A three-helix minibinder against a Leptospira Aha1-like domain

The starting design was a 67-residue minibinder that set the beginning of its second helix against the target, with its first and third helices touching on either side. The target was the Activator of Hsp90 ATPase homologue 1/2-like C-terminal domain-containing protein from Leptospira.

Target sequence: MKERNAVSVRIAECELILTRIFDAPRELVFKVWTDPKHVVKWWGPNQFTNPVCEMDLRPGGKYRFVMRSPDGVDYPVTGSYLEIVENERIVFTDLVGEHPTEWIDVMKNSIGLDKSEEANSLDSIVTVTFEDYEEKKTKLTIRSRFESNMVRDGFKKTGMVEGWTQSLERFEDQLSNG

Starting design: DVEKEFLDIVAEAFEEQGITYYQALSAYKKLARLFKENEDDEEALEKIAEEVREVAEEYYEKYNKKQ

Binder Y21 and Y22 lay on either side of target W103, while the first helix ran past target N109 and K157 and the third reached Q47 and P70. All structures and binding effects described here were computed, not measured. Each design was made from the baseline, the best design up to that point.

The first design changed I to F at position 19, a loop residue that grazed target G159, E162 and Q166. The modelled interface was far less stable. The binder could not be placed reliably, so contacts offer no explanation, though the ring may have been too bulky for this turn.

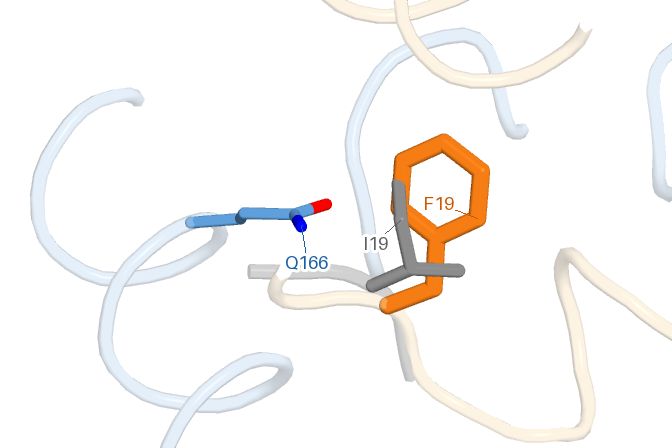
I to F at position 19 near target Q166, with the old side chain gray, the new one orange and target residues blue. Only one of the repeated predictions is pictured each time, with dashes for its possible hydrogen bonds; a bond that most other predictions lack is treated as absent in the text.

The next design changed K to H at position 4, Y to I at 21, Y to V at 22 and L to Y at 25. K4 had touched target G112, while the others surrounded target W103. As a result, predicted affinity fell sharply. No dependable pose emerged. Shrinking both tyrosines plausibly hollowed out the interface, but no replacement was isolated.

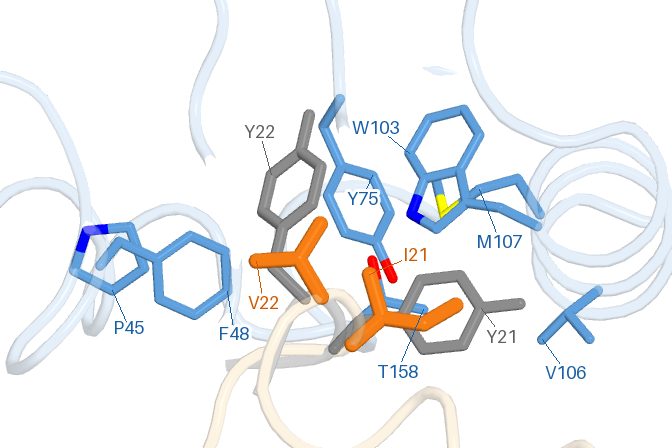
Y to V at position 22 and Y to I at 21, with target F48, Y75, W103 and M107.

Y to E at position 22 replaced a ring that sat among target F48, M67, Y75, H99 and W103 and hydrogen-bonded to H99. With glutamate there, predicted binding was greatly diminished. E22 made hydrogen bonds to Y75 and W103 but lost M67 and H99. A smaller, charged side chain probably filled this largely nonpolar pocket poorly.

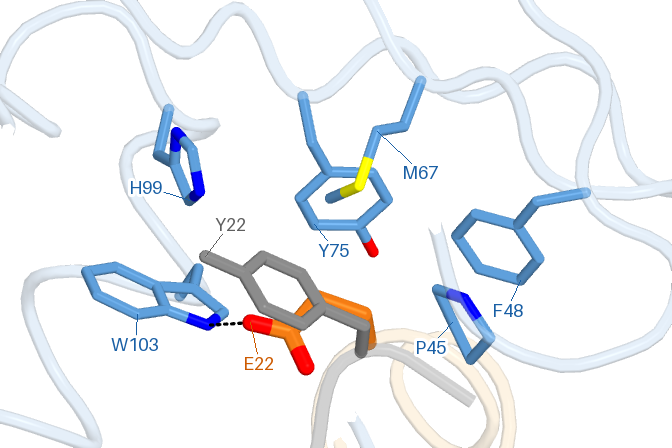
Y to E at position 22, with target F48, M67, Y75, H99 and W103.

D to Y at position 8 replaced an aspartate that formed a salt bridge with target K157. In predicted binding, this variant was impaired. The tyrosine still leaned against K157 but could not pair with its charge, a likely cause of the loss.

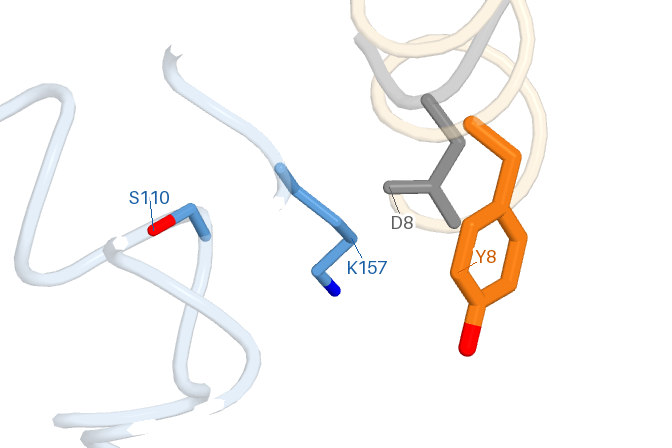
D to Y at position 8, with target S110 and K157.

Q to R at position 23 altered a residue that rested against target P45 and F48 and hydrogen-bonded to Q166 and the N46 backbone. The replacement was predicted to hurt binding badly. The complex could not be modelled with confidence; arginine may have been too long for a space that suited a neutral amide.

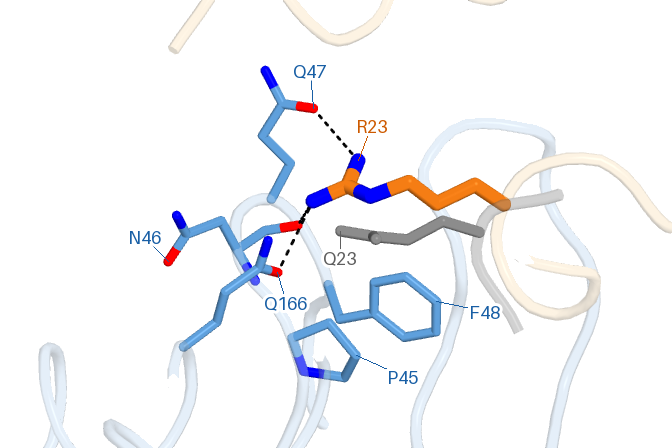
Q to R at position 23, with target P45, N46, F48 and Q166.

Another design combined L to M at position 7, E to Y at 15, Y to E at 21 and Y to I at 22. L7 had touched target N109, E15 lay near the like-charged target E162, and the tyrosines flanked target W103. The modelled interface was less stable. M7 only brushed N109 and Y15 lay against E162, while E21 lost target V106 and I22 lost target H99. Reduced aromatic packing may have contributed.

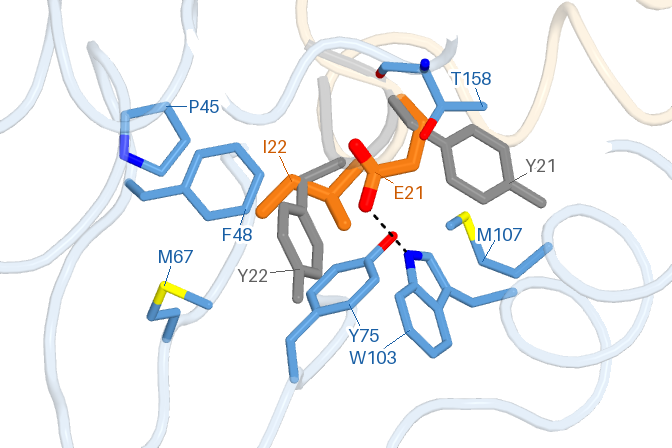
Y to I at position 22 and Y to E at 21, with target F48, Y75, W103 and M107.

L to F at position 25 enlarged a side chain that lay against target Y75 and W103. Predicted affinity increased, and this design became the baseline. F25 kept both neighbours and also reached target E102, suggesting that the ring covered this aromatic patch more fully. Binder S26 also gained a hydrogen bond to target D71, and binder T20 shifted from target P45 and G159 to E162.

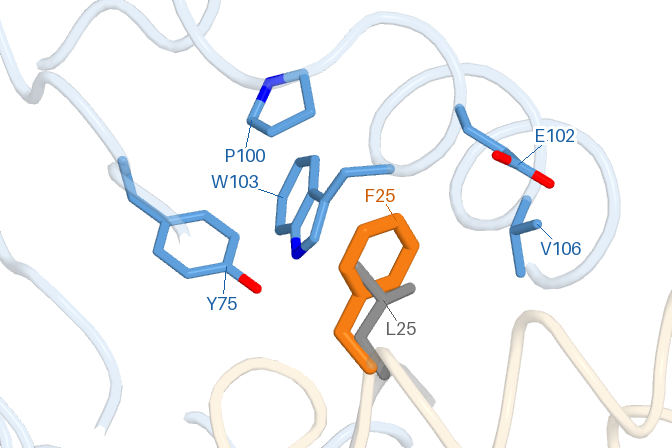
L to F at position 25, with target Y75, E102 and W103.

The following design changed E to H at position 3, L to I at 7, D to W at 8 and Y to T at 63. E3 and L7 had contacted target N109, D8 paired with target K157, and Y63 lay against target Q47 and P70. In their presence, modelled binding was much diminished. H3 lost contact, I7 moved to target V106, W8 gave up the salt bridge, and T63 made only a backbone hydrogen bond to target N46. Any of these could have mattered.

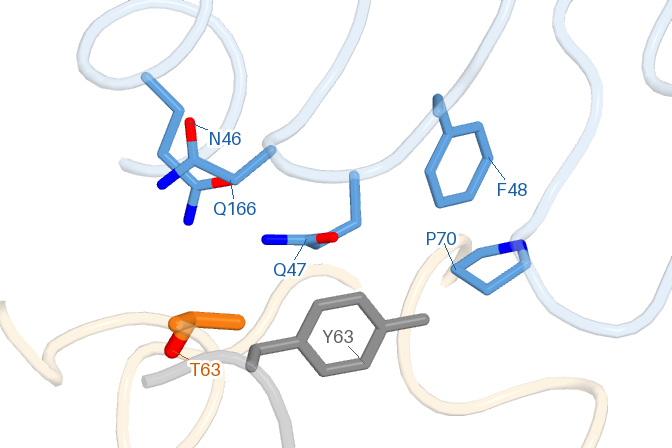
Y to T at position 63, with target N46, Q47 and P70.

Next came A to S at position 11, E to Q at 15, Q to K at 17 and R to Q at 53. A11 had touched target K157 and E15 sat near target E162; the other two had no lasting target contact. Binding-wise, the variant was predicted to be improved, and all four replacements entered the baseline. Q15 lay against E162 and hydrogen-bonded to the target K156 backbone, while S11 touched the target only lightly. Relief of charge repulsion is a plausible reason, though no variant isolated it.

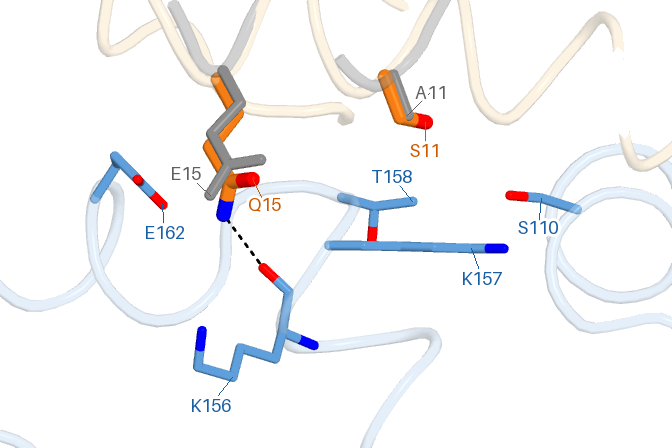
E to Q at position 15 and A to S at 11, with target K156, K157 and E162.

A further design changed K to I at position 4, Q to H at 23, K to E at 62 and K to R at 66. K4 had touched target I111 and G112, Q23 hydrogen-bonded to target Q166, K62 now paired with target D71, and K66 lay clear. The set seemed to hurt predicted binding severely. Without a trustworthy pose the cause stayed open, although disturbing Q23 and placing an acid near D71 were both candidates.

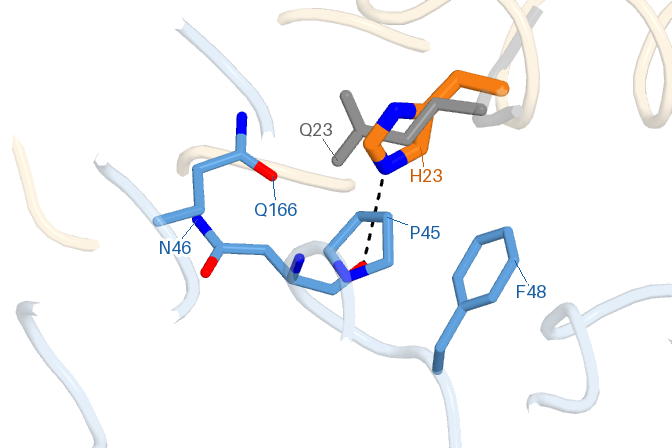
Q to H at position 23, with target P45, N46, F48 and Q166.

D to E at position 8 came with Y to L at 21, F to Y at 25 and K to A at 29. D8 had paired with target K157, Y21 spanned target W103, V106, M107 and T158, F25 covered target Y75, E102 and W103, and K29 touched E102. The computed interface was less stable. E8 preserved the salt bridge, but L21 retained only T158, Y25 left Y75, and A29 lost contact. Thinner central packing may explain the decline.

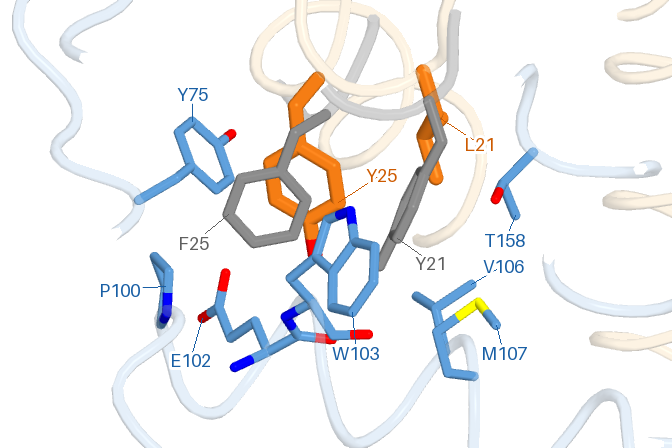
Y to L at position 21 and F to Y at 25, with target Y75, E102, W103, M107 and T158.

L to F at position 7 changed a residue lying against target N109 and S110. Predicted affinity held about level, and the baseline stayed. F7 touched only S110, so this edge apparently had room for a ring without rewarding it.

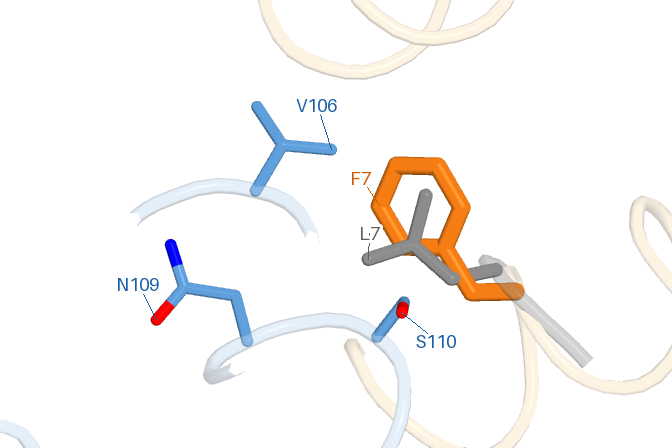
L to F at position 7, with target V106, N109 and S110.

The next design changed K to R at position 4, Q to F at 15, Y to S at 22 and Y to F at 63. K4 had touched target I111 and G112, Q15 bonded to the target K156 backbone, Y22 filled the pocket by target H99, and Y63 met target Q47 and P70. With these replacements, predicted binding was strongly diminished. R4 lost contact, F15 lost the hydrogen bond, and S22 left target M67 and H99, while F63 kept its neighbours. The underfilled pocket was a likely contributor.

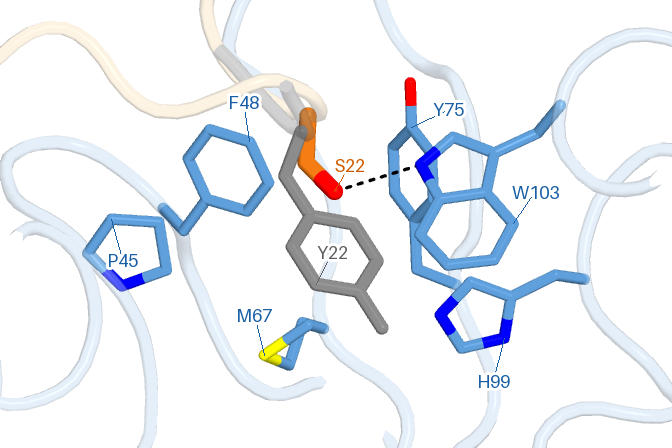
Y to S at position 22, with target F48, M67, Y75, H99 and W103.

Y to F at position 63 was then made alone, on the ring beside target Q47 and P70. Predicted binding was essentially unchanged, and the baseline stood. F63 made the same contacts, suggesting that the hydroxyl was dispensable.

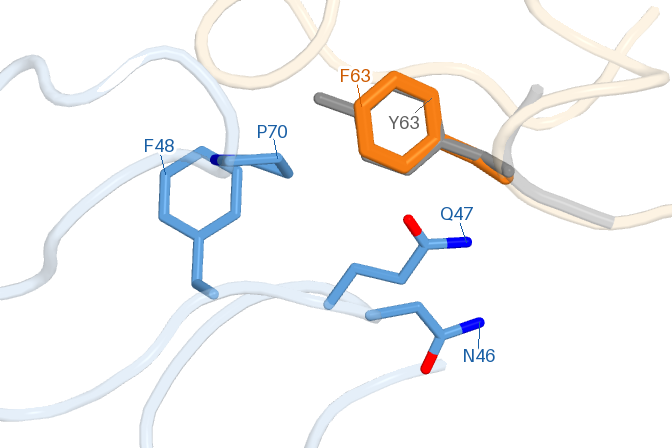
Y to F at position 63, with target Q47 and P70.

Another design joined Q to E at position 23, S to P at 26, K to E at 36 and Y to T at 63. Q23 and S26 had hydrogen-bonded to target Q166 and D71 respectively, K36 lay clear, and Y63 met target Q47 and P70. The combination was predicted to hurt binding greatly. E23 kept its contacts, P26 lost the hydrogen bond, and T63 only skimmed Q47. The missing ring or the added negative charge may have been responsible.

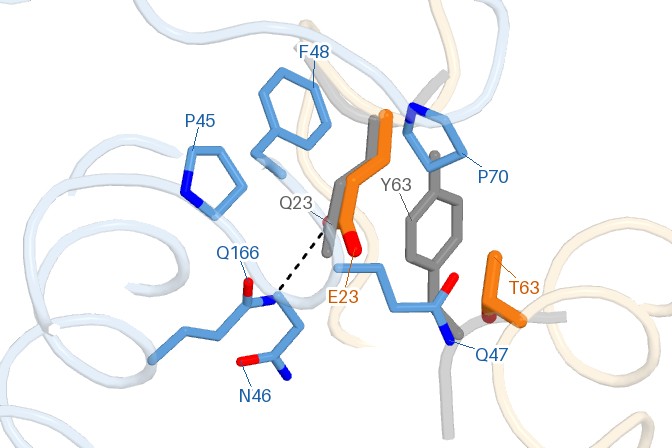
Q to E at position 23 and Y to T at 63, with target P45, Q47, P70 and Q166.

L to V at position 7 shortened the side chain against target N109 and S110. The modelled interface was much less stable. V7 kept only S110, and binder K4 lost target I111. Phenylalanine had also lost N109, without penalty, so valine's small size or poor helix propensity is a likelier explanation.

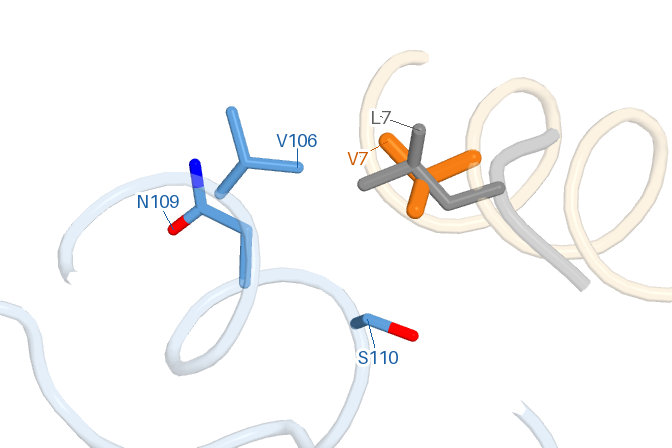
L to V at position 7, with target V106, N109 and S110.

S to P at position 26 was made alone, replacing the serine that hydrogen-bonded to target D71. Predicted affinity held roughly steady, and the baseline stayed. P26 only grazed D71, and binder F25 lost target Y75. The hydrogen bond thus seemed expendable, and proline alone was unlikely to explain the earlier combination's loss.

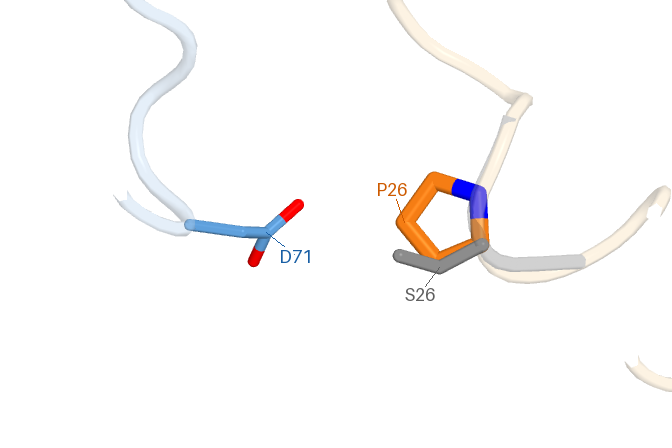
S to P at position 26, with target D71.

The best design overall carried L to F at position 25, A to S at 11, E to Q at 15, Q to K at 17 and R to Q at 53. Its interface was modelled confidently, and its predicted binding was far better than the starting design's.

Final design: DVEKEFLDIVSEAFQEKGITYYQAFSAYKKLARLFKENEDDEEALEKIAEEVQEVAEEYYEKYNKKQ

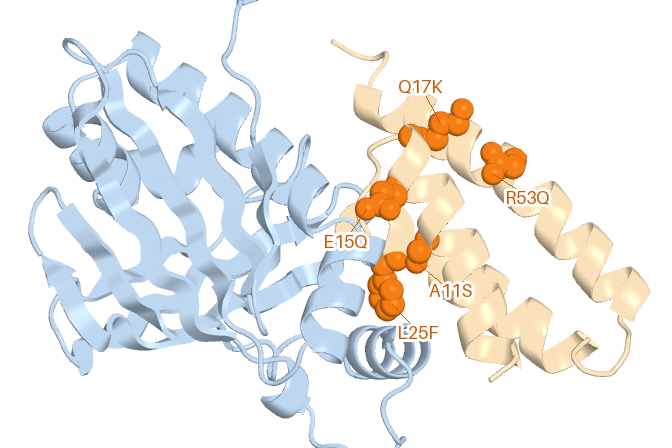
The final complex, with the target pale blue, the binder pale orange and side chains that differ from the start as orange spheres.

The predictions favor an aromatic cluster around target W103: binder Y22 in the pocket lined by F48, M67, Y75 and H99, F25 beside Y75 and E102, and, on evidence from combinations only, Y21 against V106 and M107. Around it, they favor glutamine at position 23, an acid at 8 facing target K157, and leucine or phenylalanine at 7. A neutral amide at 15 near target E162 and a ring at 63 against target P70 also look useful, with less certainty. They argue against smaller or charged residues at 22, arginine at 23, phenylalanine at 19, tyrosine at 8 and valine at 7.